Client: The target is a DUF2262 domain-containing protein from Pedobacter: MNSYHFNIYPFDSKQAQDCIVHFDSGIYHVHVEGKKIGVMVKNRNEEFAFQTDDKELMPLLEEISGNLHELQNRATFKDILLKKYSEILSAEFTDQETLALTLSDDTDLGDFASCLSDVIYDDVEFDEHLNVILSNISGDEVRDIQIN

The starting minibinder is: SSRLRSRLGSLSERERAILRGIMEAKLRQLMAEREEAKERNPGRHYQIKKYFREKKKEVRAEHRRLLAQ

Computed backbone of the complex, before any changes:
Amino acid sequence: MNSYHFNIYPFDSKQAQDCIVHFDSGIYHVHVEGKKIGVMVKNRNEEFAFQTDDKELMPLLEEISGNLHELQNRATFKDILLKKYSEILSAEFTDQETLALTLSDDTDLGDFASCLSDVIYDDVEFDEHLNVILSNISGDEVRDIQIN
Amino acid sequence: SSRLRSRLGSLSERERAILRGIMEAKLRQLMAEREEAKERNPGRHYQIKKYFREKKKEVRAEHRRLLAQ
Repeated sequence: MNSYHFNIYPFDSKQAQDCIVHFDSGIYHVHVEGKKIGVMVKNRNEEFAFQTDDKELMPLLEEISGNLHELQNRATFKDILLKKYSEILSAEFTDQETLALTLSDDTDLGDFASCLSDVIYDDVEFDEHLNVILSNISGDEVRDIQIN
Repeated sequence: SSRLRSRLGSLSERERAILRGIMEAKLRQLMAEREEAKERNPGRHYQIKKYFREKKKEVRAEHRRLLAQ
């Protein structure tokens, strides 16, 4: 993903403003309400932090980087699950609120879903709702886990 | 699956389900409180989200501790 879209509330404003961030070659180009307000890069000395020299962006940096990080964490959540759980054969977003996990028919889906429900929150670093749907390859069994 | 189960300690499935229900209820209450706070303080959305994100992490950390007993 190289384009991110979210709302911000700058300077304690009650009105949401559209923020668009484009990532290109290590640089994050930030637009607010269609106006480019600056660029930011990841801070080498502090993981998950951004830095900017642009005065218009500086006061918004924490809010913009926080929203960006949440979107990135949500988008990569499927990759974390695939890496941690060999029982998961595939993981795909089927819409913006649903992540579909497919497991082999050799996996006890009910037991796996129960155990996953107890640990899945270790890897959740986003606030938006996500419906995680677990099914076997043959499609005979389905379970769900509601996140947020 | 044996890896996943080994992370859960010695608790039975029934005991884990009770603890999970408690955690989920706490998380649900926190989210309701967050939405109420956002509605009352529209200019503070990010600060409110940040505060409740940390509260959710505390609830999840306690749940992990209880699972490991």

Consultant: All structures and outcomes here come from computation, not from experiment.

Client: I only have budget for mutants that improve binding. Does Glu24Gln/Lys56Met qualify?

Consultant: It qualifies; predicted binding rises sharply, and this becomes the parent sequence. On binder helix 2, Lys56 makes a salt bridge to target Asp127 and a hydrogen bond to Asn148, whereas Met56 rests against both. On helix 1, Gln24, like Glu24, only grazes the target, but it removes a negative charge, which may suit this acidic surface. Binder Arg34 and Arg60 also gain salt bridges. Neither substitution can be credited alone.

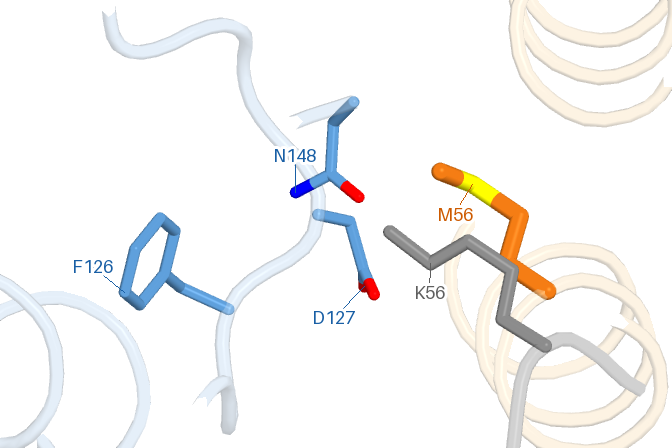
Lys56Met beside target Phe126, Asp127 and Asn148, with the old side chain gray, the new one orange and target residues blue. These views use one predicted model apiece and draw its polar contacts as dashes; the discussion ignores those that don't recur across predictions.

Client: Does Met31Ala/His45Arg reduce binding to the target?

Consultant: Yes, it is predicted to reduce it greatly. Met31, on binder helix 1, lies against target Glu128, His129 and Asn148, and alanine seems too short to reach them. On helix 2, Arg45 still touches target Tyr9 but lacks the histidine's hydrogen bond.

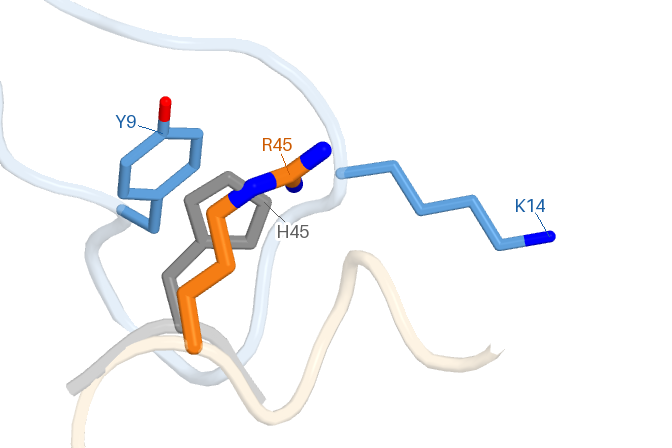
His45Arg with target Tyr9 and Lys14.

Client: If the parent sequence acquires Met31Ala/Tyr46Phe, which direction would binding move?

Consultant: Downward, by the predictions. Binder position 31 again loses its contacts. Phe46 keeps a ring against target Glu62 and Glu63 but has no hydroxyl to bond with the Glu62 backbone. Both mutants carrying Ala31 fare worse, which suggests the methionine matters without proving it.

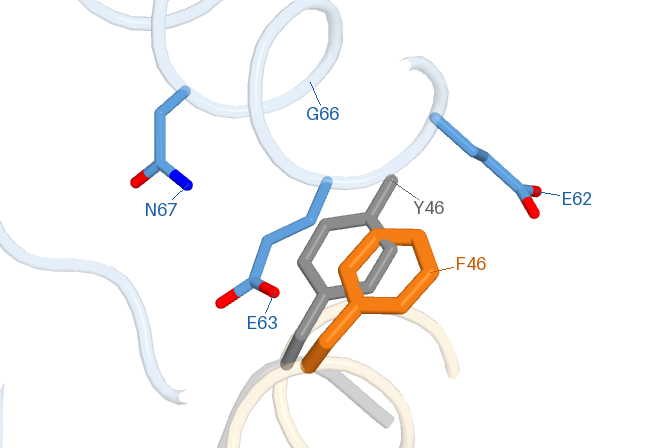
Tyr46Phe with target Glu62, Glu63, Gly66 and Asn67.

Client: Does Glu13Asp/Arg34Pro earn a place in my budget?

Consultant: It doesn't; modelled binding is flat, so the parent sequence stays. On binder helix 1, the shorter Asp13 loses the hydrogen bond to target Ser114, and Pro34 gives up the arginine's links to target Asp127 and Glu128. These contacts may be dispensable, or offset by new ones, such as binder Arg16 bonding to the target's Ser114 backbone.

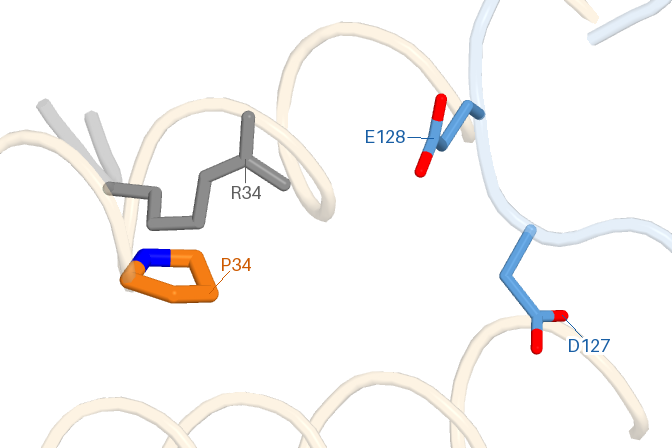
Arg34Pro with target Asp127 and Glu128.

Client: Does Leu4Tyr/His63Tyr weaken binding?

Consultant: No, it increases predicted binding, and both substitutions join the parent sequence. In the binder's N-terminal loop, Leu4 nestles against target Tyr85, Phe112 and Cys115; Tyr4 keeps Tyr85 and now touches and hydrogen-bonds to target Glu87. On helix 2, His63 only brushes target Asp118, while Tyr63 leans on target Tyr121. The gain could come from the new polar contact, the pairing of aromatic rings, or both.

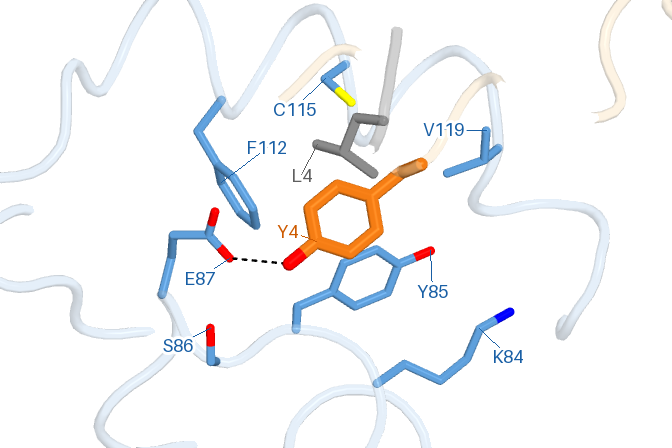
Leu4Tyr with target Tyr85, Glu87, Phe112, Cys115 and their neighbors.

Client: Suppose the parent sequence takes on Arg16Tyr/Lys50His. Where does binding go?

Consultant: It is expected to go down. Binder Arg16 forms a salt bridge with target Asp118, and binder Lys50 with target Glu62. Tyr16 scarcely reaches its partner, and His50 has no lasting contact. These acidic sites appear to prefer long, positive side chains.

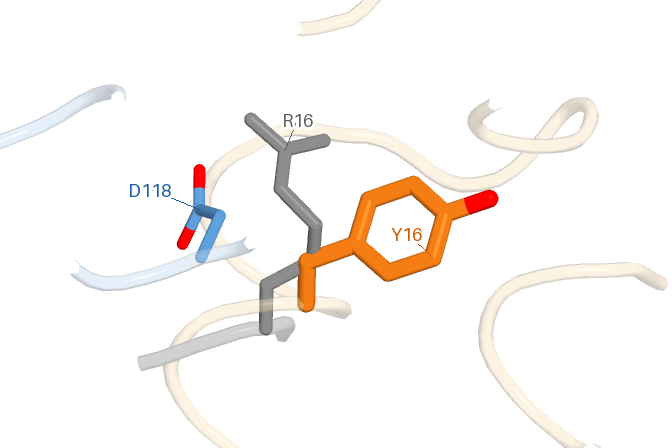
Arg16Tyr with target Asp118.

Client: Does Arg34Asp/Arg64Tyr qualify as an improvement?

Consultant: It doesn't; computed binding falls steeply. Binder Asp34 loses the salt bridge to target Glu128. Near the end of helix 2, Tyr64 contacts target Val119 and Asp122 but lacks the arginine's hydrogen bond to the target's Tyr121 backbone. Since the Pro34 mutant tolerates losing the same bridge, the likelier causes are the added negative charge or the change at 64.

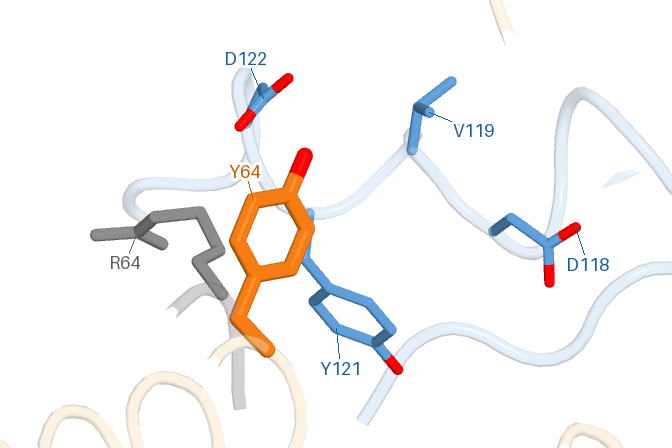
Arg64Tyr with target Asp118, Val119, Tyr121 and Asp122.

Client: Does Lys49Ser/Tyr63Leu reduce binding?

Consultant: Yes, the predicted loss is large. On binder helix 2, the short Ser49 drops the lysine's hydrogen bond to target Asn67, while Leu63 still meets target Tyr121, though without an aromatic ring. The binder also shifts and loses contacts in its N-terminal loop, so the cause is hard to localize.

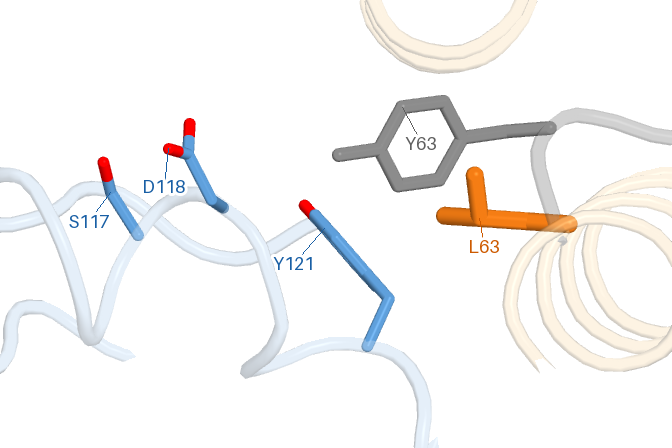
Tyr63Leu with target Ser117, Asp118 and Tyr121.

Client: With Arg20Lys/Met31Asn in the parent sequence, which way would binding move?

Consultant: Far downward, as modelled. On binder helix 1, Arg20 lies against target Ser117 and pairs with Asp118; Lys20 still touches Asp118 but makes its salt bridge with target Asp122. Binder position 31 trades target Asn148 for His129. The binder settles differently and its Tyr4 loses contacts, so keeping the charge at 20 is not enough in this pairing.

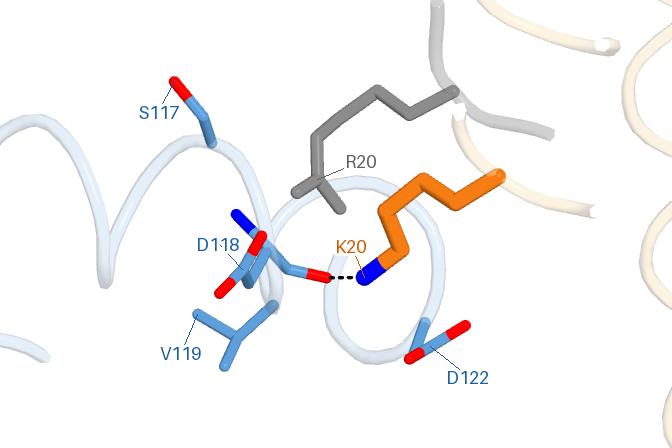
Arg20Lys with target Ser117, Asp118, Val119 and Asp122.

Client: Is Glu13Thr/Arg60Gln worth my budget?

Consultant: It isn't; predicted binding drops heavily. Arg60, on binder helix 2, lies along target Tyr121 and Val124, hydrogen-bonds to Asn148 and the Phe126 backbone, and pairs with Asp127. The shorter, neutral glutamine keeps only Tyr121 and Asn148. Binder Thr13 loses the bond to target Ser114, but the Asp13 mutant tolerates that loss, making position 60 the stronger suspect.

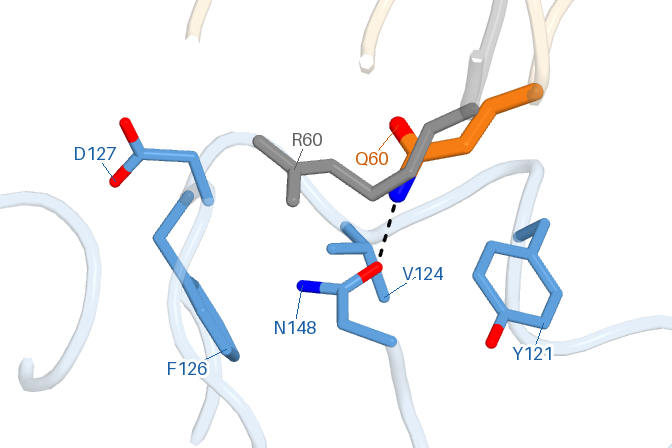
Arg60Gln with target Tyr121, Val124, Phe126, Asp127 and Asn148.

Client: Does Arg20Ala/Arg34Pro lower binding?

Consultant: Yes, by a wide margin in the predictions. Neither new residue holds on to the target, so the salt bridges to its Asp118 and Glu128 disappear. Proline can disturb a helix, but its earlier tolerance at 34 points toward the loss of binder Arg20, although that comparison involves a different parent sequence.

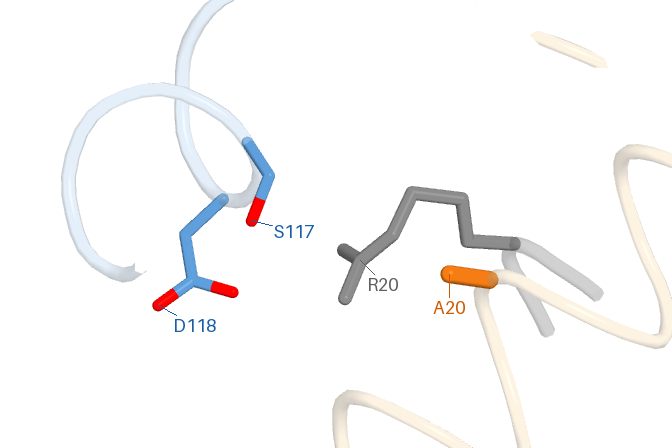
Arg20Ala with target Ser117 and Asp118.

Client: If the parent sequence picks up Arg5Lys/Gly43Arg, where would binding head?

Consultant: Downward is the prediction. Binder Arg5 touches target Cys115 and pairs with Asp118, and lysine keeps neither contact despite its matching charge. In the loop between the binder's helices, Arg43 settles against target Asp12, which glycine only skims. That added contact apparently cannot offset the losses in the N-terminal loop.

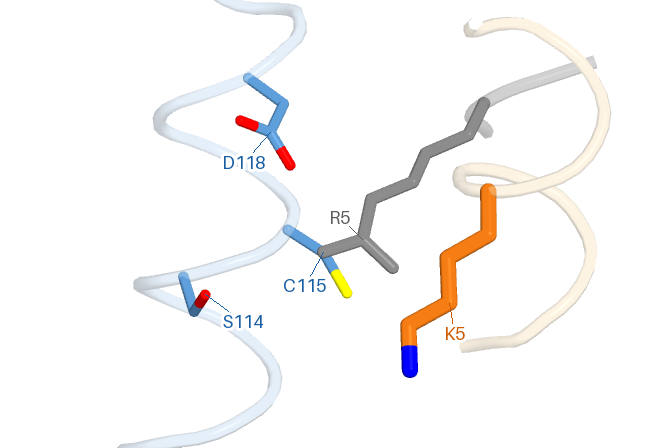
Arg5Lys with target Ser114, Cys115 and Asp118.

Client: Does Arg3Gln/Tyr4Gln qualify for funding?

Consultant: It doesn't; computed binding goes down. Binder Arg3 hydrogen-bonds to target Ser86 and pairs with Glu87, while binder Tyr4 engages target Tyr85 and Glu87. Neither glutamine finds a stable partner, suggesting that polarity alone cannot replace a charge and a ring at this target loop.

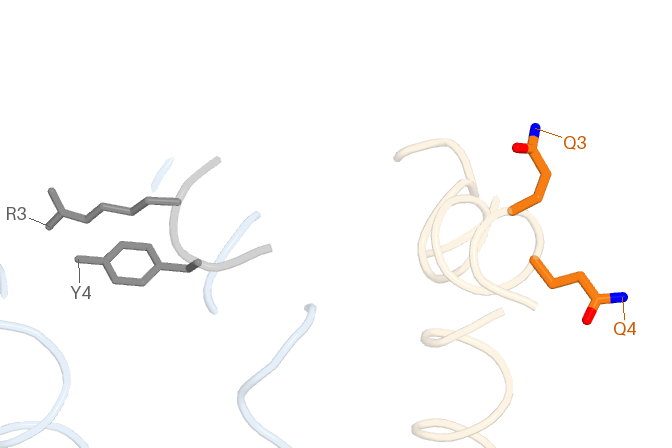
Arg3Gln/Tyr4Gln, with the old binder overlaid on the new pose and no target residue near enough to draw.

Client: Does Tyr46Glu/Arg60Tyr reduce binding?

Consultant: Yes, it is predicted to reduce it severely. The mutant cannot be placed reliably on the target, so its contacts are unknown. Plausibly, binder Glu46 is repelled by target Glu62 and Glu63, where the tyrosine sits in the parent sequence, and binder Tyr60 lacks the charge to pair with target Asp127.

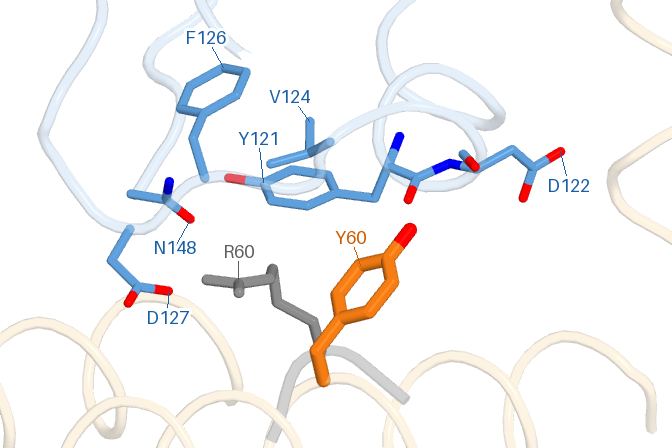
Arg60Tyr overlaid on the parent sequence's pose, with target residues including Tyr121, Phe126, Asp127 and Asn148.

Client: Imagine the parent sequence with Arg3Ala/Tyr4Leu. Which way does binding go?

Consultant: Modelled binding goes down. Binder Ala3 loses target Ser86 and Glu87. Binder Leu4 returns to the hydrophobic patch of target Tyr85, Phe112, Cys115 and Val119, giving up the hydrogen bond to Glu87. That packing seems not to repay the lost polar contacts, though the paired change leaves tyrosine's own value unresolved.

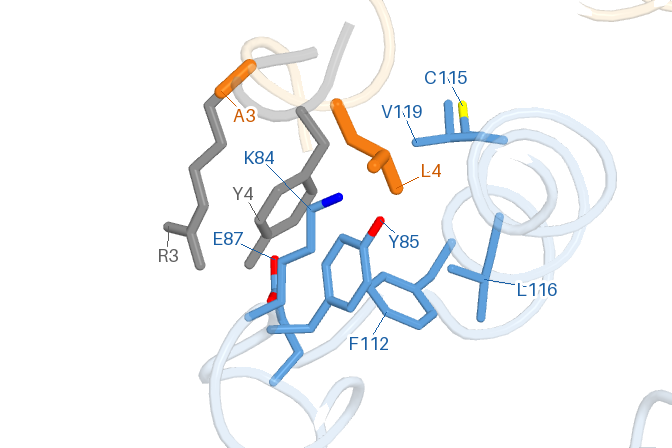
Arg3Ala/Tyr4Leu with target residues including Tyr85, Glu87, Phe112, Cys115 and Val119.

Client: Does Met56Tyr/Arg60Asn meet my budget rule?

Consultant: It doesn't; predicted binding is much weaker, and there is no trustworthy placement from which to read new contacts. In the parent sequence, binder Met56 and Arg60 both meet target Asp127. A bulky tyrosine may crowd that spot, and asparagine lacks arginine's reach and charge.

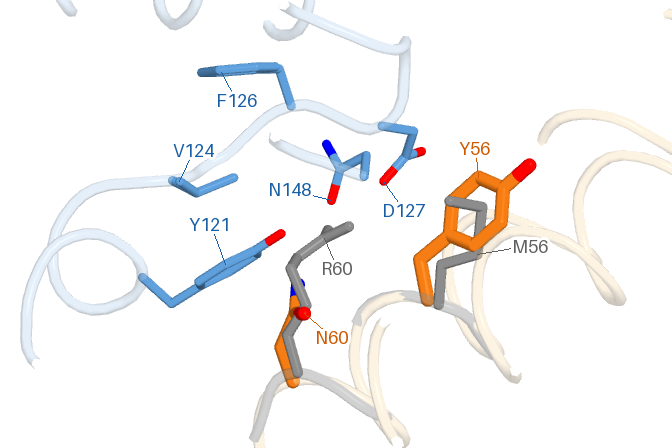
Met56Tyr/Arg60Asn overlaid on the parent sequence's pose, with target Tyr121, Val124, Phe126, Asp127 and Asn148.

Client: Which design comes out best overall?

Consultant: The one carrying Leu4Tyr/Glu24Gln/Lys56Met/His63Tyr. It is predicted to bind far better than the starting design, with a confidently modelled interface. Its sequence is: SSRYRSRLGSLSERERAILRGIMQAKLRQLMAEREEAKERNPGRHYQIKKYFREKMKEVRAEYRRLLAQ

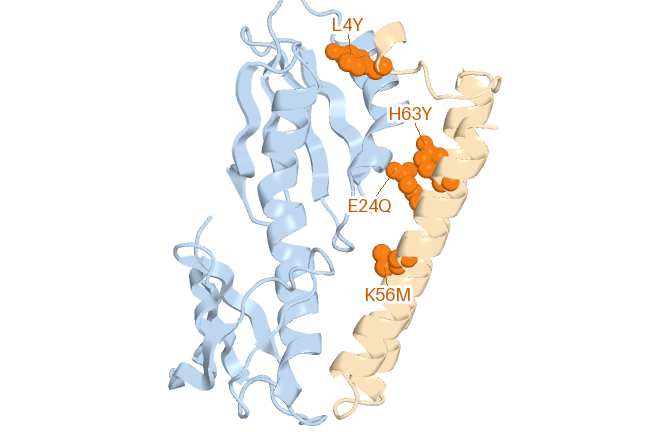
The final complex, with the target pale blue, the binder pale orange and the side chains that differ from the start as orange spheres.

Client: So what does this target want from a binder?

Consultant: The predictions favor long, positive side chains facing its acidic surface. The strongest cases are binder Arg60, reaching target Asp127 and its neighbors, and binder Arg20 at target Asp118, joined there by binder Arg5 and Arg16. Binder Arg3, Lys50 and Arg64 meet target Glu87, Glu62 and Asp122, respectively. Around these charges, they favor methionines at binder positions 31 and 56 for packing, a neutral Gln24, and tyrosines at 4, 46 and 63, whose rings rest on the target and, at 4 and 46, add hydrogen bonds.

They disfavor shortening or neutralizing those arginines, even using lysine at 5 or 20, as well as trimming Met31 or placing acids opposite the target's acids. Binder positions 13 and 34 look more forgiving, though only the Asp13/Pro34 combination holds level. Because every substitution comes paired with another, each preference at a single position remains an inference.